The binder covers a mostly helical surface of MecI, the methicillin resistance regulatory protein. That surface runs from a polar patch near the target's N-terminus, across a stretch rich in tyrosine, methionine and phenylalanine, to the C-terminal helices. The binder is a 63-residue minibinder that lays two helices against it.

Target sequence: MQKLTNKEEEIMHILWRLKKAFVKEIQAEITEEQPHYNTLSTIVRNLEEKGFVGHNAFGNTHQYYPVVTLEAYSKKYMNTAIDNYFNSSYKNMVSFFAKEEKISAAELREILAMIETSKEAI

Starting binder: SDERKDEIRRIIRIMSHYREEVRRRFEEARRRGEEEEARRLERLLRILSLFIAALSPALESLQ

In silico complex, binder last:
Amino acid sequence: MQKLTNKEEEIMHILWRLKKAFVKEIQAEITEEQPHYNTLSTIVRNLEEKGFVGHNAFGNTHQYYPVVTLEAYSKKYMNTAIDNYFNSSYKNMVSFFAKEEKISAAELREILAMIETSKEAI
Amino acid sequence: SDERKDEIRRIIRIMSHYREEVRRRFEEARRRGEEEEARRLERLLRILSLFIAALSPALESLQ
């Protein structure tokens, strides 16, 4: 999965919220440093080339939708944290919250399951 | 090391956005009276908050 630029990631979050949108609808959701229509359209097409979005055709206009779900995108970065940065820190914190009774056994099992499934990506 | 810190900050940002979306879905489920879904989402919010909190020590260890 290719790394997104900050603007590309912002657009993906808009699409994950809207579920499907035309470029004008995406543009309307950007309130800071709003790109011009043609610039935004190019960025969305780059996202499609990267495999992050698809489209439905409506005459000469495309309605875009996310192909990569927010859950899948977030899981990839959770896996990166687990593999590279998080291991002993994560275990120590989970142990602390379990000791303080701030996390149930069911919640702990869900966290451990997420860790286990993150390692099967290859 | 600045690259690794930037990556952890990016992961925190991504997880925080996901938590905010889950929070929105939780509030919607509550408004609709969907109690089982609301409980599931509330538990997911707690899990995401724990995960985000664990990343702060990882960031500090790179100092």

No affinities have been measured here, so every structure and binding outcome is a prediction. Each mutant is built on the best design so far and compared with it. Changes always refer to the binder.

F51Y, in helix 2, gives a poorer predicted binder. The original phenylalanine nestles against target M78, A81 and F86, and with tyrosine the complex cannot be modelled reliably. A plausible reason is that this nonpolar site is particular about what fills it, and an added hydroxyl needs both room and a hydrogen-bonding partner. F51 stays.

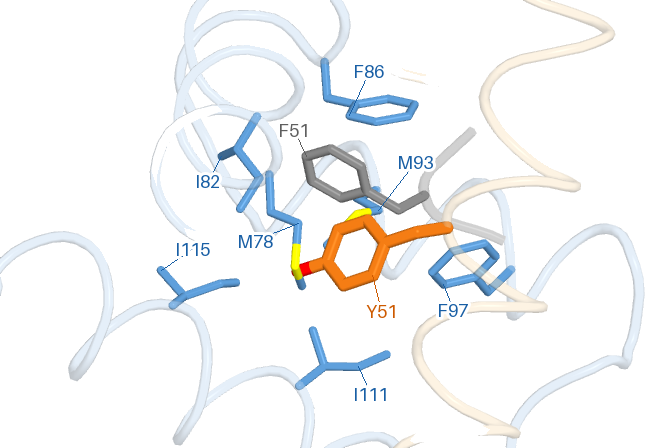
F51Y among target residues including M78, F86 and M93, with the old side chain gray, the new one orange and the target's residues blue. Only one of the repeated predictions is pictured each time, with dashes for its possible hydrogen bonds; the discussion ignores those that don't recur across predictions.

R4V/I14T/R43K is expected to reduce affinity sharply and is dropped. Before the changes, R4 and I14 in helix 1 lie against target Y85 and target E9, Y73 and Y77 respectively, while R43 in helix 2 forms a salt bridge with target E110. No dependable binding arrangement emerges afterward. Valine shortens the reach at position 4 and threonine makes position 14 smaller and more polar, but this mutant cannot separate their effects.

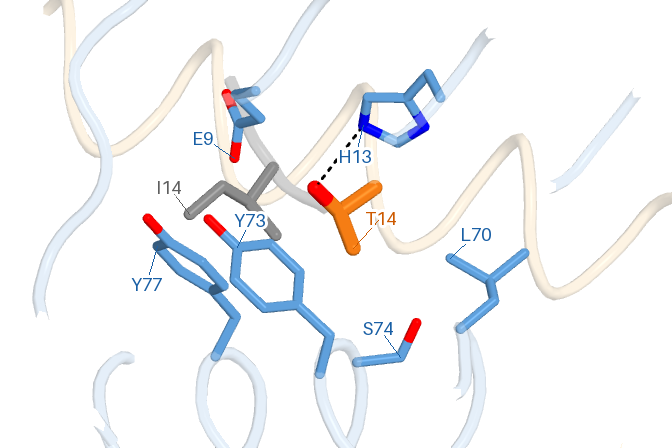
I14T with target E9, H13, L70, Y73, S74 and Y77.

With I47T, predicted binding is about the same. In helix 2, isoleucine touches target E110, I111 and M114, and threonine keeps I111 and M114. Binder A54 also loses contact with target M93. Position 47 apparently tolerates a smaller, more polar side chain, but nothing is gained and I47 is retained.

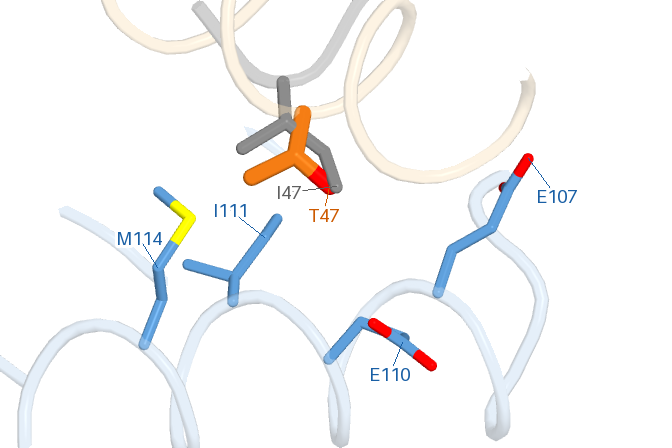
I47T beside target E107, E110, I111 and M114.

A58L makes a better predicted binder. Both alanine and leucine, near the end of helix 2, rest against target Y85, while binder I47 loses its contact with target E110. Since position 58 gains no new partner, the benefit may come from leucine covering more of the aromatic ring than a methyl group can. A58L becomes part of the best design so far.

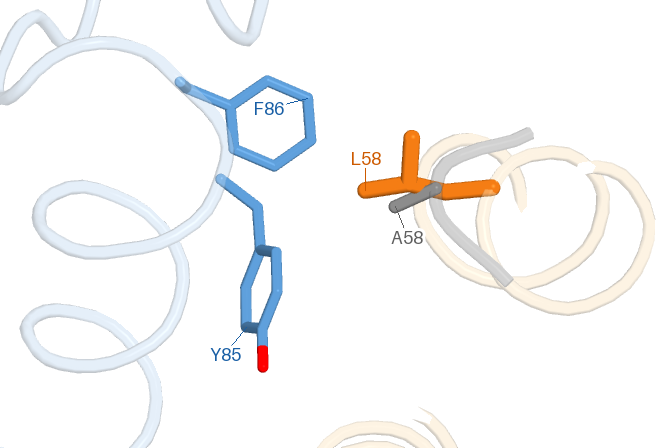
A58L near target Y85 and F86, with the old binder laid onto the new pose.

I47V leaves expected affinity essentially unchanged and is not adopted. Valine reaches target I111 and M114 just as isoleucine does. Elsewhere, binder P57 picks up target F96 and binder R10 loses touch with target K3. Together with the threonine result, this suggests that isoleucine's extra carbon contributes little here.

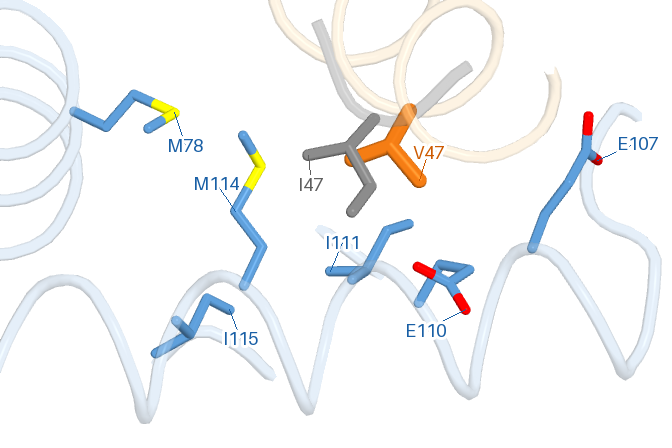
I47V with nearby target residues including I111, M114 and I115.

The triple mutant I11M/Y18F/F51I is a much poorer predicted binder. In the best design so far, I11 meets target Y77 and A81, Y18 lies along target L70, E71 and S74, and F51 sits among target M78, I82 and M93. The mutant's placement is too uncertain to read contacts from. All the replacements are hydrophobic, so greasiness alone is evidently insufficient. Shape may matter, as F51Y also hints, but no single change can be blamed and all are discarded.

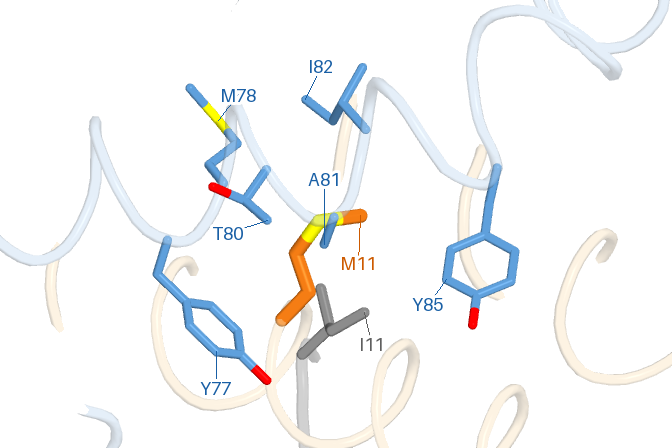
I11M near target Y77, M78, T80, A81, I82 and Y85.

M15E is expected to enhance affinity greatly. Methionine in the middle of helix 1 touches target S74 and M78, and glutamate preserves both contacts while adding a hydrogen bond to S74. Its methylene groups can lie against M78 while its carboxylate accepts a bond from the serine hydroxyl, which may suit this half-polar spot. Binder I14 loses contact with S74, and binder H17 loses its hydrogen bond to target H13, so the contacts do not readily explain the size of the gain. M15E is carried forward.

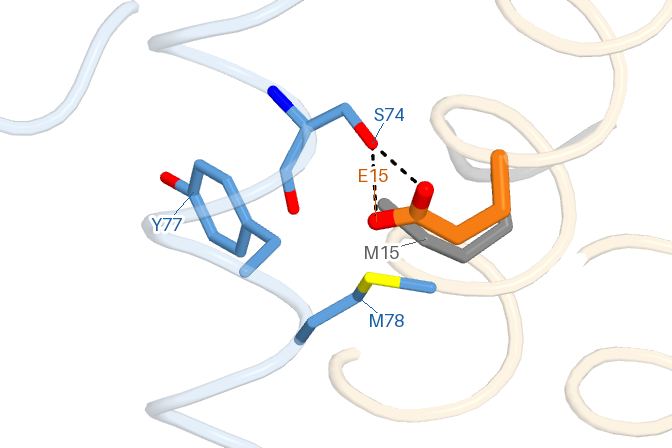
M15E alongside target S74, Y77 and M78.

For E60R, the prediction is no real difference in binding. Neither glutamate nor arginine at this position, near the binder's C-terminus, holds a lasting contact with the target, and binder I47 loses target M114. The reversed charge seems to have nothing to act on in this pose, and the mutant is set aside.

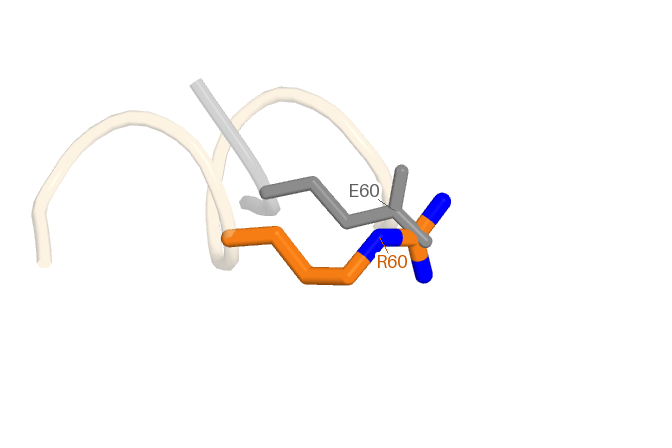
E60R, with no target residue close enough to be drawn.

E21D is neither a better nor a poorer predicted binder. Aspartate in helix 1 keeps the negative charge and touches target L70 as glutamate does. The length of this side chain appears unimportant, and the best design so far stays as it is.

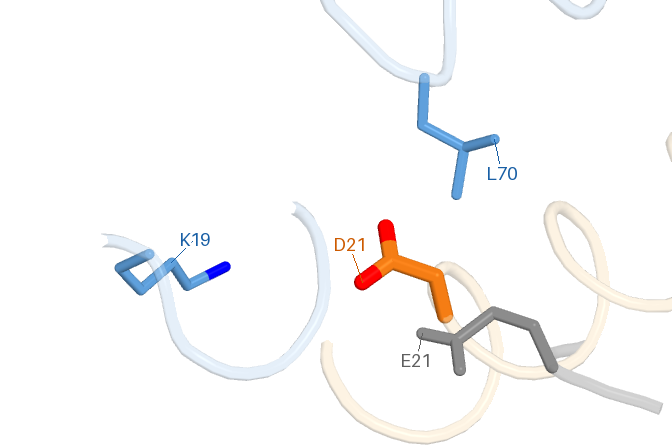
E21D near target K19 and L70.

Combining changes as E21D/P57A/E60R yields a better predicted binder. D21 stays against target L70. In helix 2, P57 only grazes target F96, whereas A57 settles against target E100, and R60 now forms a salt bridge with target E101. Binder R10 gains a hydrogen bond to target Y77, I14 regains target S74 and I47 reaches target I122, although E15 loses its hydrogen bond to S74.

Proline lacks the backbone NH that a helix needs, so alanine may regularize the end of helix 2 and bring R60 within reach of its partner. E21D and E60R are each neutral alone, but P57A is never tested separately, so the gain could depend on the combination. All three are kept.

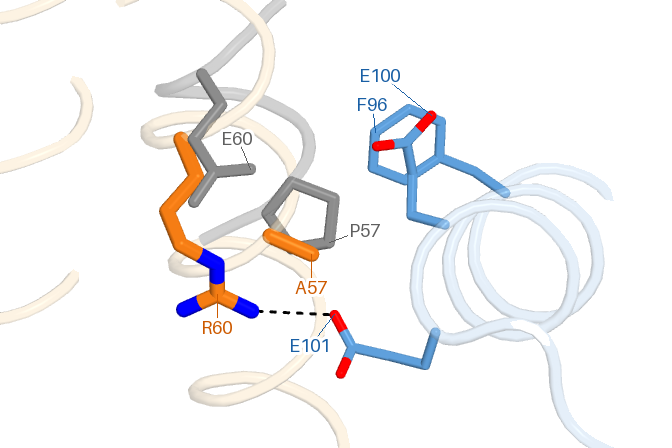
P57A and E60R with target F96, E100 and E101, the old binder laid onto the new pose.

Expected affinity holds about level with E7D/R43K/A53R. In helix 1, D7 keeps the hydrogen bond that E7 makes to target Y85 but no longer lies against that residue. K43 contacts target M114 and S118, where R43 only brushes S118. R53 retains alanine's contact with target F97 and adds a salt bridge to E101, while binder I47 trades target I122 for A121. Gains and losses may cancel, or an exposed salt bridge may simply be worth little in competition with water. The set is not kept.

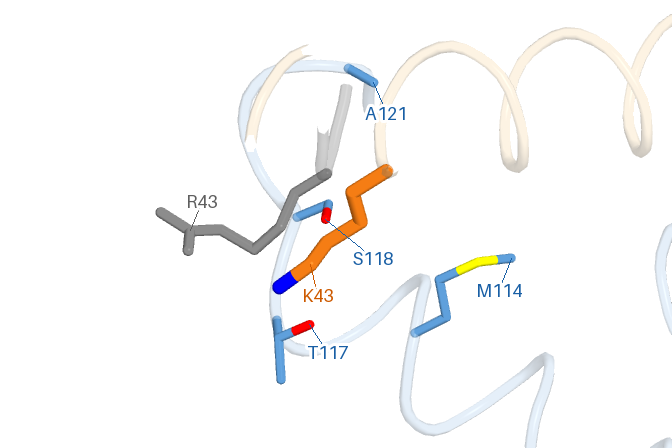
R43K, from the triple mutant, near target M114, T117, S118 and A121.

R43K by itself makes no appreciable difference to predicted binding. Arginine skims target S118, and lysine makes similarly faint contact with M114, T117 and S118. The hydrogen bond from binder E15 to target S74 returns. Position 43 looks peripheral in this pose, with either positive residue acceptable, so R43 remains.

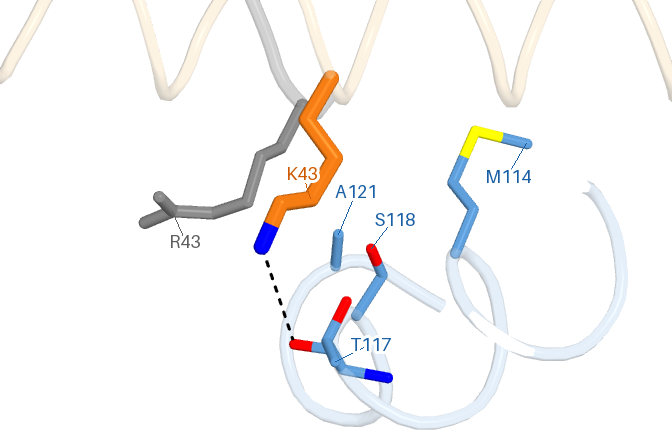
R43K alone, with target M114, T117, S118 and A121.

Y18W is a comparable predicted binder and is passed over. Tryptophan keeps tyrosine's contacts with target L70, E71 and S74 and extends to K75 and M78. Binder E15 gains a hydrogen bond to the backbone of target M78, and binder L55 meets target F86. There is evidently room for the larger ring, though the contacts do not explain why the added coverage brings no benefit.

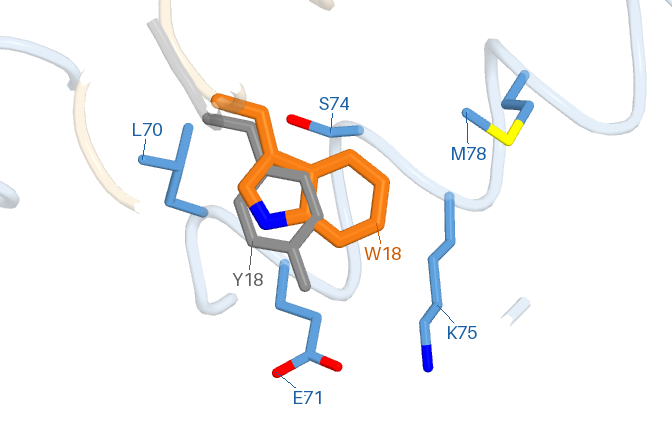
Y18W against target L70, E71, S74, K75 and M78.

Y18F is expected to have little effect on affinity. Phenylalanine covers the same target residues, L70, E71 and S74, while binder R10 loses its hydrogen bond to target Y77. The hydroxyl at position 18 seems dispensable, which makes I11M or F51I the likelier source of trouble in I11M/Y18F/F51I, although the background now differs. Y18 stays.

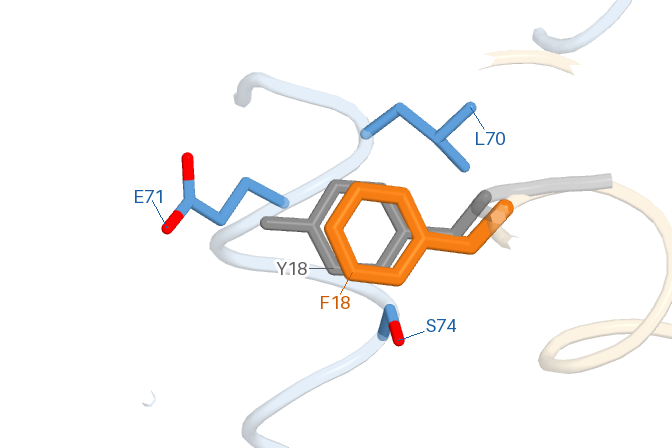
Y18F against target L70, E71 and S74.

I11L/A54I/A57M is expected to reduce affinity. L11 keeps isoleucine's partners, target Y77 and A81. I54 adds target F86 to alanine's M93 and F97, and M57 spreads from target E100 to F96, F97 and E101. E15 regains its hydrogen bond to target S74, but binder F51 loses target A81, A53 loses target F97, and R10 loses its hydrogen bond to target Y77. The bulkier side chains may prop helix 2 away from the surface, though I11L could also contribute. None is retained.

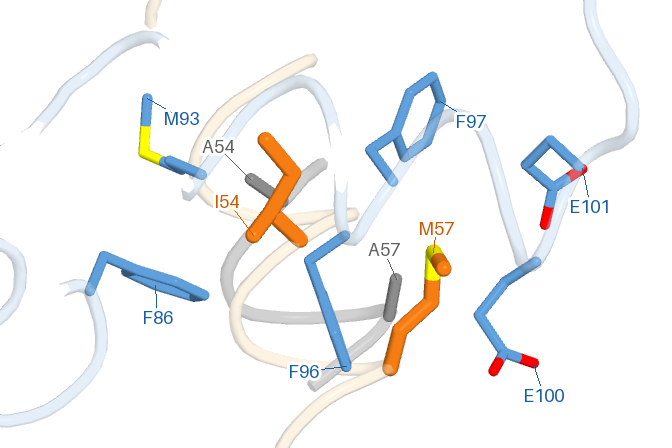
A54I and A57M among target F86, M93, F96, F97, E100 and E101.

Predicted binding is about as strong with R4K as without it. Lysine near the start of helix 1 lies against target Y85 as arginine does, and binder R46 gains a salt bridge with target E110. Either long, positive side chain seems able to rest on the ring, and R4 is left in place.

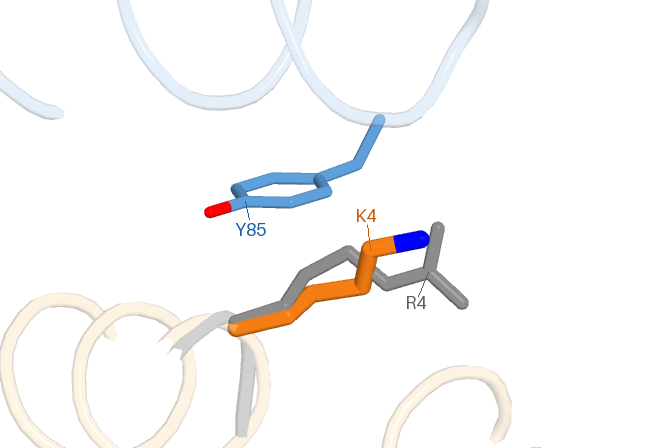
R4K beside target Y85, with the old binder laid onto the new pose.

I14A produces a far poorer predicted binder and is rejected. Isoleucine spans target E9, Y73, S74 and Y77, whereas alanine reaches only Y77. Binder R10 also loses its salt bridge with target E9 and its hydrogen bond to Y73, and the return of the bond between E15 and target S74 does not compensate. I14 probably both fills this site and helps hold R10 in position. That would also fit the result for R4V/I14T/R43K, which shrinks the same side chain.

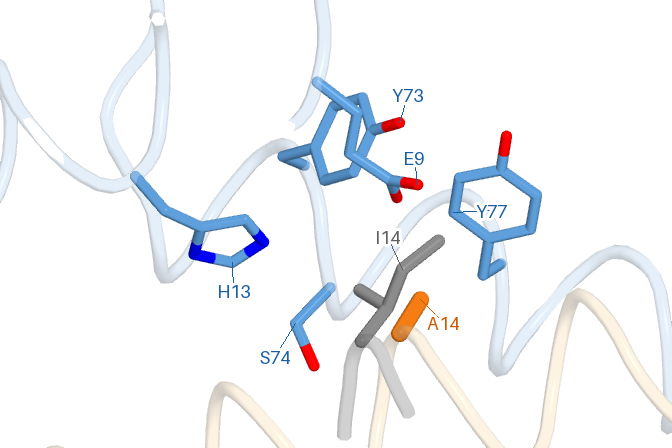
I14A with target E9, H13, Y73, S74 and Y77.

The best design overall carries M15E/E21D/P57A/A58L/E60R. It is a far better predicted binder than the starting design, and its interface is modelled with confidence.

Final binder: SDERKDEIRRIIRIESHYREDVRRRFEEARRRGEEEEARRLERLLRILSLFIAALSALLRSLQ

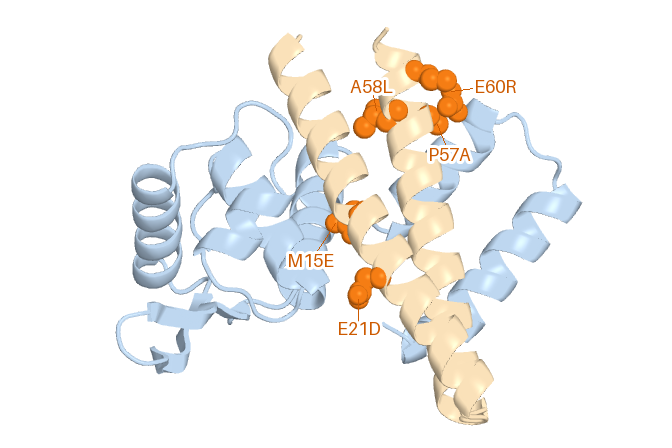
The whole final complex, with the target pale blue, the binder pale orange and side chains that differ from the start as orange spheres.

On helix 1, the predictions favor a substantial hydrophobic side chain at position 14, with isoleucine lying against target Y73 and Y77. Beside it, R10 bonds to target E9, Y73 and Y77, and I11 covers target Y77 and A81. Position 15 strongly prefers glutamate to methionine beside target S74 and M78, although its hydrogen bond comes and goes. Position 18 accepts tyrosine, phenylalanine or tryptophan.

On helix 2, they favor phenylalanine at position 51, among target M78, A81, I82 and M93, and leucine at 58, against target Y85 and F96. The best design pairs small residues at 54 and 57 with an arginine at 60 facing target E101, though the evidence for these preferences comes from combined changes. Positions 4, 21, 43 and 47 tolerate conservative swaps with little predicted effect.

The changes to avoid are shrinking position 14, adding a hydroxyl at 51 and, less certainly, removing the ring at 51, replacing I11 or enlarging 54 and 57 together. Extra contacts alone do not reliably improve predicted affinity for this target, so check whether a new side chain leaves its neighbors' interactions intact.